# Fitting a minibinder to ferredoxin:thioredoxin reductase

A phenylalanine on one of the target's helices marked the site we will look at today. Around it lay a second phenylalanine, several charged side chains and a stretch of cysteine-bearing loops. The target was ferredoxin:thioredoxin reductase, and the binder was a helical protein of 91 residues.

The target sequence was: MNGIEEARRFVERVARRRGWAINPDERFVSFLVEGLARQRDRHGYYLCPCRESWEDREKDRDVVCPCVYAEADIAEYGQCFCGLFFSREAAREGREARSIPERRPPERCP

The starting binder was: DEERRRRARRIARRMIERLREELEDLPDDVEAAKEALYRFVEEILEEFPDALTEHELHQITAMKKFLKMFNSPRNARFFLRRLLAIFDDDQ

Folding the sequences together gives this model.
């Protein structure tokens, strides 16, 4: 089983468990899923494909997908920071992923 | 056909190395860095579409949209690394 396929199944499981939709833009999702697969290959876990790594699992813990910020971002903006997960409403409305403010405190960023 | 692809990829690799040097010298201005990356992506799509695999074209198209989403200087290194990796034939 290739790592990209495993990453996609992981994303599907997360969305199902959390009650989120996956961004309907399949090309964009494929780009992010491949990013997750690379992060797992490099670090051994699905680190956020949109954030820089400390190269330290403990320091990166808050941005292991789904990051600890995703629920609040989806509630407030309809999407997570990377645009991978949407609220079901945002997905039904056909919203596109957009730039949202970084919720990660600056002191926790590399 | 294959010879054309090989020549085009050699040219693209030279452009990538030039871009790497240019980005090393860019100011700390996130918008300037994003503009340079966006222009580079547009140039590849316009001049070398036939040299790209379907996967590479898909990735570059998605990256073009992705570049428009971010206003964070922390992401510039990640985006550059991701862009450059698209052209790694052996990876």
């Amino acid at each position: 089983m290739n790592g990209i396929e495993e990453a996609r199944r992981f994303v599907e499981r997360v969305a199902r468990r959390r009650g989120w939709a996956i961004n309907p833009d399949e090309r964009f999702v494929s780009f992010l899923v491949e990013g997750l697969a690379r992060q797992r290959d490099r670090h051994g876990y699905y680190l956020c494909p949109c954030r820089e790594s400390w190269e330290d699992r403990e320091k990166d813990r808050d941005v292991v997908c789904p990051c600890v910020y995703a629920e609040a971002d989806i509630a407030e903006y309809g999407q997570c920071f990377c645009g991978l997960f949407f609220s079901r409403e945002a997905a039904r409305e056909g919203r596109e992923a957009r730039s949202i403010p970084e919720r990660r405190p600056p002191e926790r960023c590399p | 056909d294959e010879e054309r692809r090989r020549r085009a990829r050699r040219i693209a690799r030279r452009m990538i190395e030039r871009l790497r040097e240019e980005l090393e010298d860019l100011p700390d201005d996130v918008e300037a860095a994003k503009e340079a990356l966006y222009r580079f992506v547009e140039e590849i799509l316009e001049e070398f579409p036939d040299a790209l695999t379907e996967h590479e074209l898909h990735q570059i198209t998605a990256m073009k949209k992705f570049l428009k989403m971010f206003n964070s200087p922390r992401n510039a290194r990640f985006f550059l690394r991701r862009l450059l990796a698209i052209f790694d034939d052996d990876q």

Every structure and binding effect you will meet was predicted by computer, and none was measured in a laboratory. All edits were in the binder, and each mutant was built on and compared with the best design so far, the working design.

## Helix 3, helix 4 and the loop between them

We begin with Ala62→Gln in helix 3, where alanine rested against that phenylalanine, the target's Phe31. Following this edit, the complex was predicted to be more stable. Glutamine kept the contact and reached target Arg27 and Phe28, probably filling space that a methyl group left empty. This became the working design.

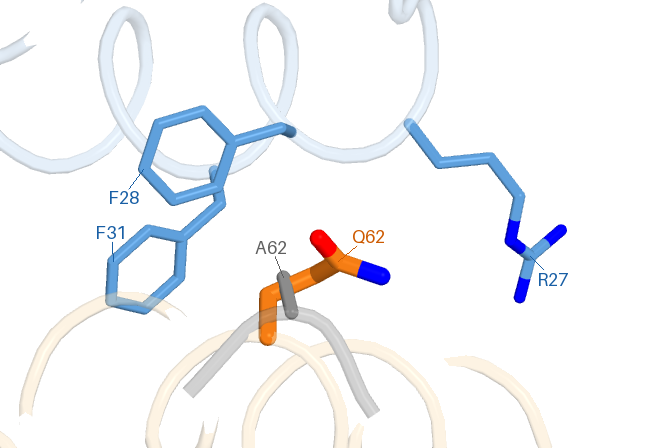
Ala62→Gln beside target Arg27, Phe28 and Phe31, with the old side chain gray, the new one orange and target residues blue. Each close-up shows one of several predicted models, with close polar atoms joined by dashes; some don't hold up in repeat predictions, and the text doesn't count them.

Next came Met69→Leu with Phe78→Val. Met69 sat in a pocket of target Phe28, Cys82, Ala97 and Arg98, while Phe78, in helix 4, touched target Gln39, Pro49 and Cys50. The pair was a predicted improvement on the working design. Leucine kept the pocket contacts, and valine lay along target Cys50, Arg51 and Glu52. Leucine's lower flexibility or valine's compact fit could have helped, and both were carried forward.

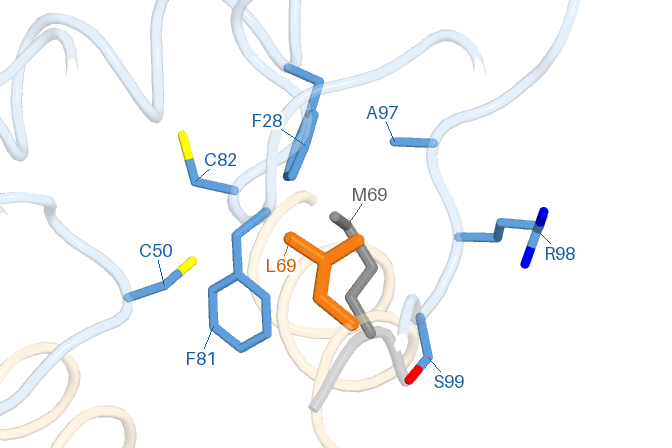
Met69→Leu among target Phe28, Cys82, Ala97 and Arg98.

Met63→Arg with Leu69→Ala changed a neighbor of target Phe31 and the residue in that pocket. Predicted binding was severely impaired, and the mutant had no reliable placement on the target. Emptying the pocket or putting charge beside the aromatic ring might have been responsible.

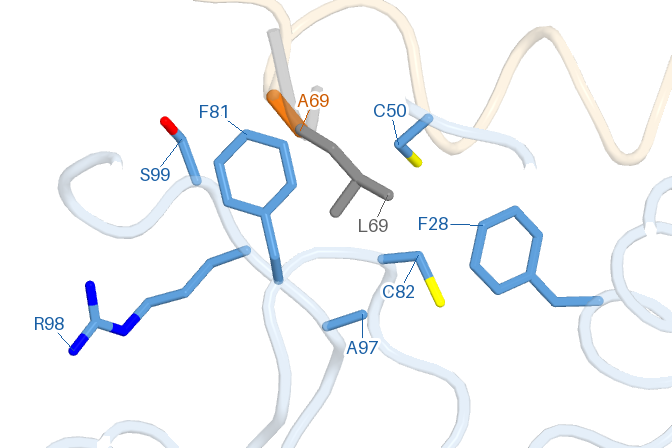
Leu69→Ala, laid onto the earlier design's pose, near target Phe28, Cys82, Ala97 and Arg98.

Another mutant combined Phe70→Ala, Val78→Ser and Arg81→Glu. Phe70 grazed target Ser99, Val78 covered target Cys50 through Glu52, and Arg81 stood near the like-charged target Arg42. These edits were expected to lower affinity. Serine retained only Glu52, and the new glutamate hardly reached Arg42, so lost packing may have outweighed any relief from repulsion.

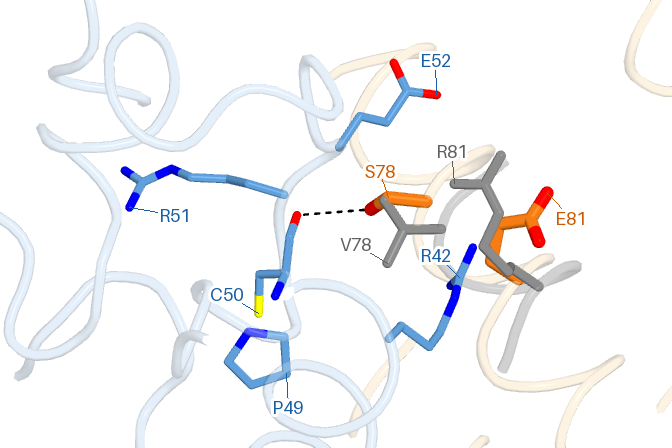
Val78→Ser and Arg81→Glu with target Arg42, Cys50, Arg51 and Glu52.

Lys65→Asp came with Ala85→Gln. The lysine formed a salt bridge with target Asp25 and leaned on Phe28, while the alanine touched target Arg38. Following these edits, computed binding was greatly reduced. Both positions kept their packing partners, but the salt bridge vanished. Placing one acid near another was the likelier problem, though it was not tested alone.

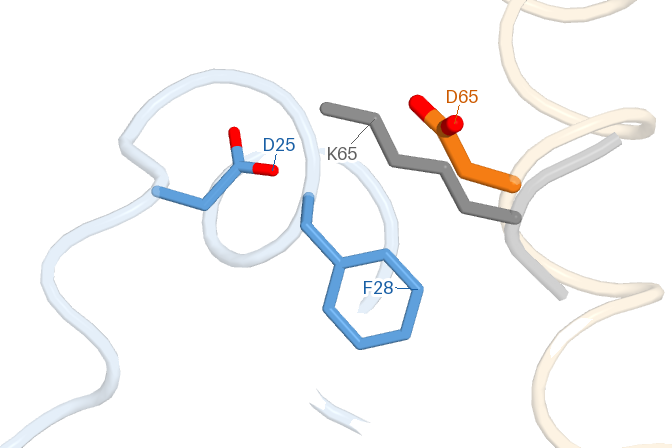
Lys65→Asp beside target Asp25 and Phe28.

Leu69→Tyr with Ala85→Ile enlarged both the pocket residue and the neighbor of target Arg38. The call was that predicted binding went sharply down, with no dependable arrangement of the complex. Tyrosine's hydroxyl may have fitted the pocket poorly, but the isoleucine could also have contributed.

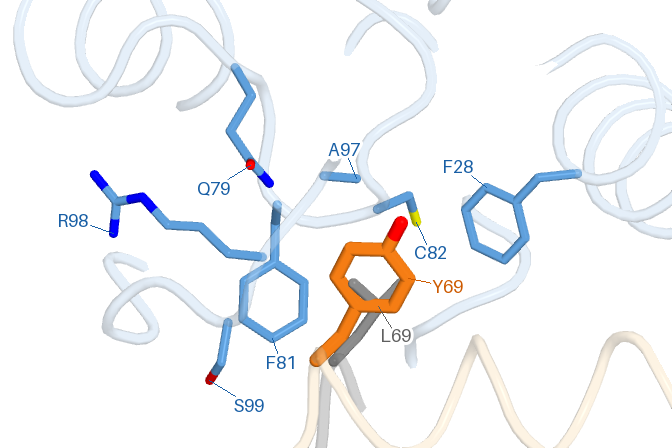
Leu69→Tyr among target Phe28, Phe81, Cys82, Ala97 and Arg98.

## Helix 2

Tyr38→Ile altered a binder residue with no lasting hold on the target. Afterwards, the modelled complex was about equally stable. Isoleucine also stayed clear of the interface, which probably explained the indifference, and the edit was not kept.

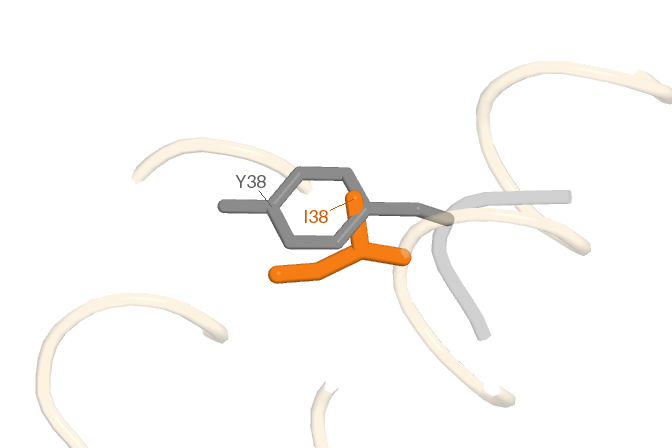
Tyr38→Ile, with no target residue near enough to be drawn.

## The pocket and the cysteine loop

Leu69→Ser was paired with Arg82→Trp. Leucine occupied the pocket, and arginine packed against target Phe31 and hydrogen-bonded to its backbone. This mutant was a large predicted regression from the working design. Serine only skimmed the pocket, while tryptophan reached target Phe31, Gly35 and Pro49 but lacked the hydrogen bond. Either loss could have mattered.

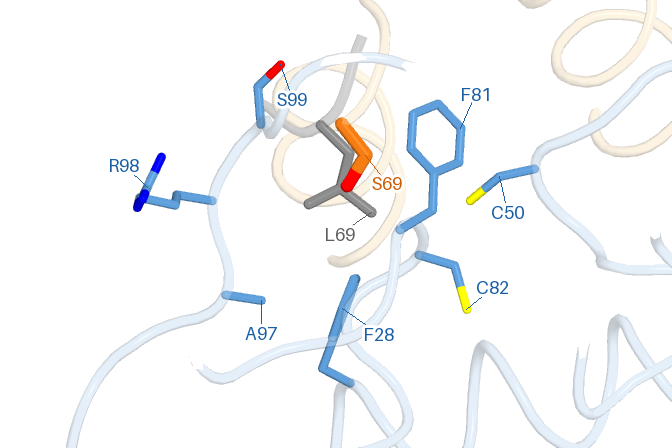
Leu69→Ser near target Phe28, Phe81, Cys82 and Ser99.

Val78→Ile added a carbon to the side chain lying along target Cys50, Arg51 and Glu52. Predicted binding was essentially preserved. Isoleucine touched the same residues, suggesting that valine already covered the useful surface, so valine stayed.

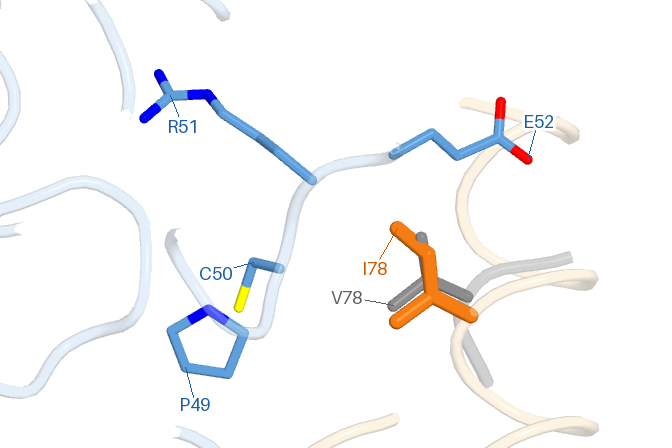
Val78→Ile against target Pro49, Cys50, Arg51 and Glu52.

## Along the target helix

His58→Tyr replaced a helix 3 residue that lay on target Arg27 and hydrogen-bonded to its backbone. The edit was expected to leave affinity roughly intact. Tyrosine kept those contacts and added a hydrogen bond to the backbone of target Phe31, which perhaps did little more than replace a bond to water. Histidine remained.

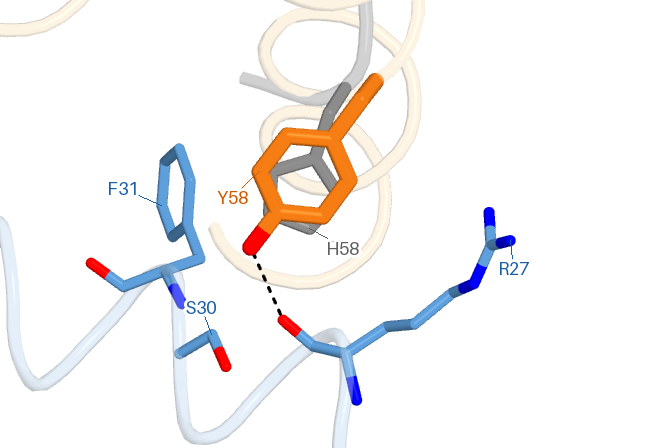
His58→Tyr beside target Arg27, Ser30 and Phe31.

Ala85→Met lengthened the helix 4 residue touching target Arg38. Following the edit, computed binding was practically unaltered. Methionine found no new partner, so extra length apparently offered nothing here, and alanine was retained.

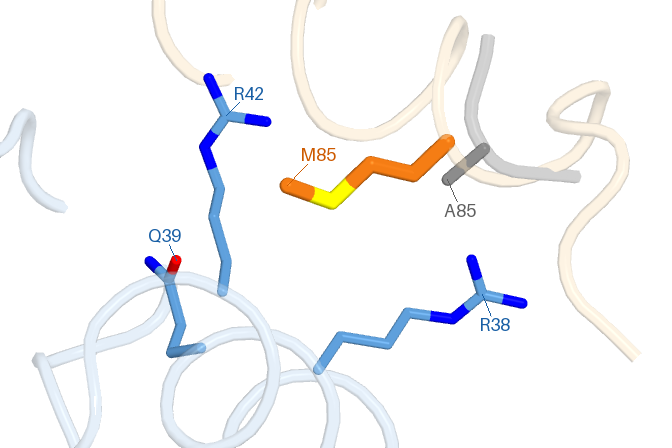
Ala85→Met near target Arg38, Gln39 and Arg42.

His55→Asn changed a helix 3 residue that hydrogen-bonded to target Glu34. Here the call for predicted binding was about flat. Asparagine merely brushed the glutamate, suggesting that the bond had contributed little. The working design stood.

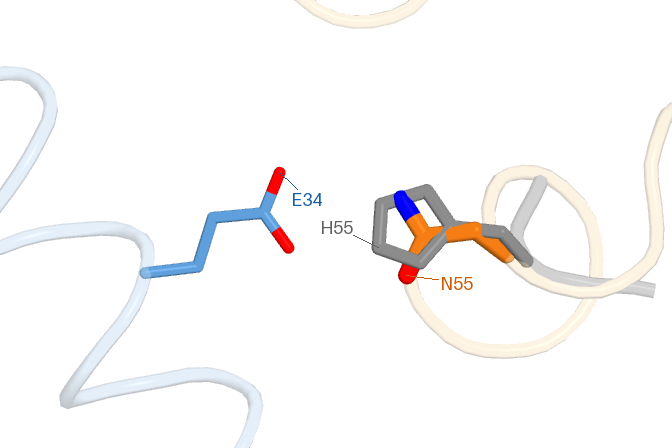
His55→Asn beside target Glu34.

Then came Lys65→Arg, Phe66→Ile and Arg82→Ile together. Lys65 paired with target Asp25, Phe66 spanned target Phe31, Pro49 and Cys50, and Arg82 bonded to the backbone of target Phe31. The resulting complex was predicted to be far less stable. The salt bridge survived, but Ile66 touched only target Phe28 and Phe31, and Ile82 lacked the hydrogen bond. That cast more suspicion on the isoleucines, without separating them.

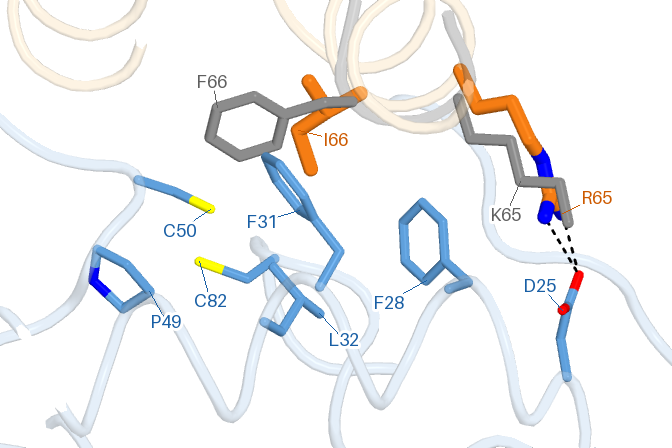
Phe66→Ile and Lys65→Arg with target Asp25, Phe28, Phe31, Pro49 and Cys50.

## The rim and the binder loop

Glu2→Ala, His58→Glu and Ser72→Glu formed the next mutant. Of the old residues, only His58 steadily engaged the target, at Arg27. The set was a predicted improvement on the working design. Glu58 formed a salt bridge with target Arg27, Glu72 grazed target Glu102, and Ala2, in helix 1, stayed away. The new charge pair was a plausible cause, though not an isolated one, and all three edits were carried forward.

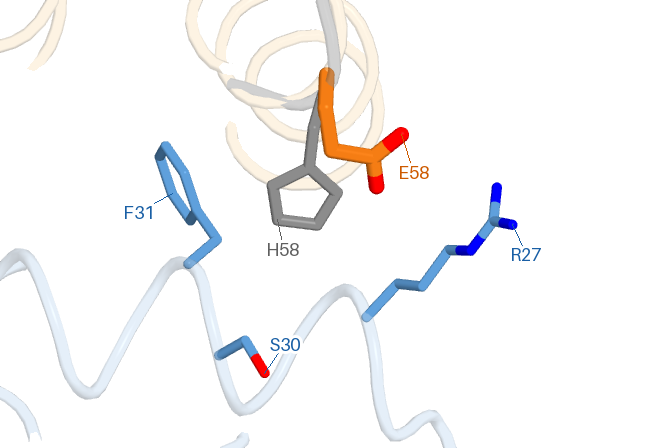
His58→Glu beside target Arg27, Ser30 and Phe31.

Phe70→Met changed a loop residue that by then had no persistent target contact. Predicted binding under this edit was improved. Methionine only glanced off target Ser99, while binder Glu72 settled against target Glu102 and binder Arg82 against target Glu34. Its own contacts did not explain the gain, which may have been indirect. The edit joined the working design.

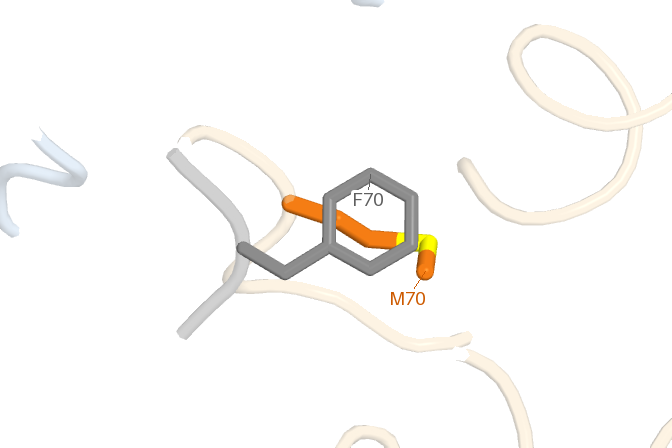
Phe70→Met, with no target residue close enough to appear.

Gln59→Met, Glu72→Tyr and Arg77→Leu replaced residues that respectively lay on target Phe31, lay on Glu102 and brushed Glu52. Together they were expected to lower affinity greatly. Those contacts persisted, and tyrosine even bonded to the backbone of Glu102, but binder Asn75 stopped packing against target Cys50 and Arg51. The contacts gave no clear account of so large a drop.

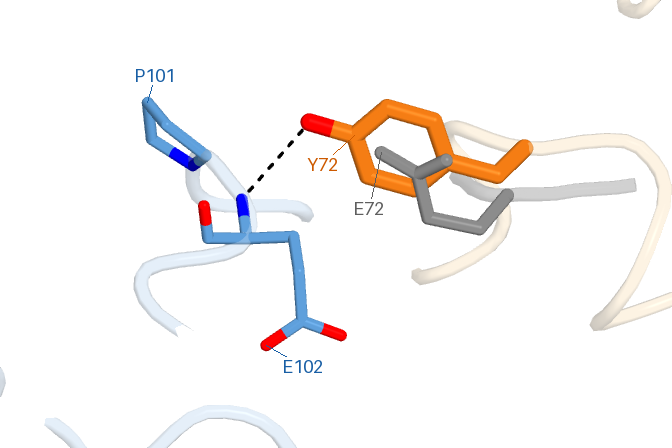
Glu72→Tyr beside target Pro101 and Glu102.

## The pocket and its neighboring loop

Leu69→Phe revisited the residue held by target Phe28, Cys82, Ala97 and Arg98. Following the edit, modelled binding was largely unaltered. The ring touched the same residues, so the pocket accepted aromatic bulk, and the earlier tyrosine mutant more likely suffered from its hydroxyl or from Ala85→Ile. Leucine stayed.

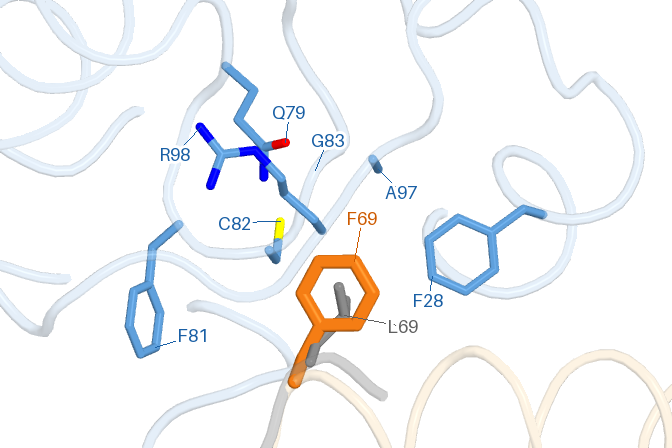
Leu69→Phe among target Phe28, Cys82, Ala97 and Arg98.

Asn71→Ser shortened a loop residue that rested on target Ser99 and hydrogen-bonded to the backbone of target Ile100. The call for predicted binding was roughly flat. Serine gave up the packing but kept the bond, which may have been enough. Asparagine was retained.

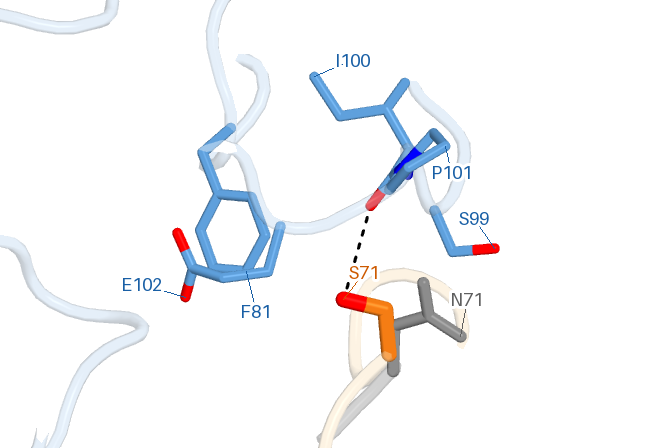
Asn71→Ser near target Ser99, Ile100 and Pro101.

## What the target asked for

The best design overall carried Glu2→Ala, His58→Glu, Ala62→Gln, Met69→Leu, Phe70→Met, Ser72→Glu and Phe78→Val. It was predicted to bind far better than the starting design, with a confidently modelled interface.

Its sequence was: DAERRRRARRIARRMIERLREELEDLPDDVEAAKEALYRFVEEILEEFPDALTEHELEQITQMKKFLKLMNEPRNARVFLRRLLAIFDDDQ

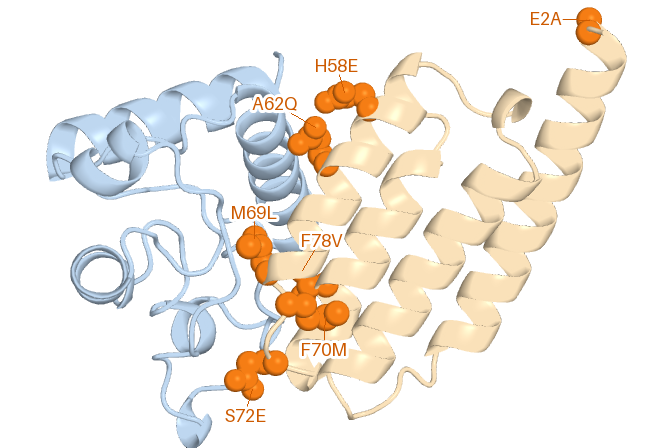
The whole final complex, with the target pale blue, the binder pale orange and side chains that differ from the start as orange spheres.

The predictions favored thorough coverage of target Phe28 and Phe31. Binder Gln62 reached both rings, Gln59 and Met63 lay against Phe31, and the aromatic Phe66 linked this patch to target Pro49 and Cys50. Position 69 suited a substantial nonpolar side chain, with leucine and phenylalanine about equal. Valine or isoleucine served at 78, and methionine was preferred to phenylalanine at 70.

Around that center, the favored designs matched the target's polar groups: binder Glu58 faced target Arg27, Lys65 faced Asp25, and Arg82 bonded to the backbone of Phe31. Asparagine or serine at 71 could reach the backbone of target Ile100.

Extra bulk at 58 or 85 brought no predicted gain. The changes to avoid, with the caution that each appeared only alongside other edits, were a small or hydroxyl-bearing residue at 69, serine at 78, an acid at 65, and loss of the ring at 66 or the arginine at 82.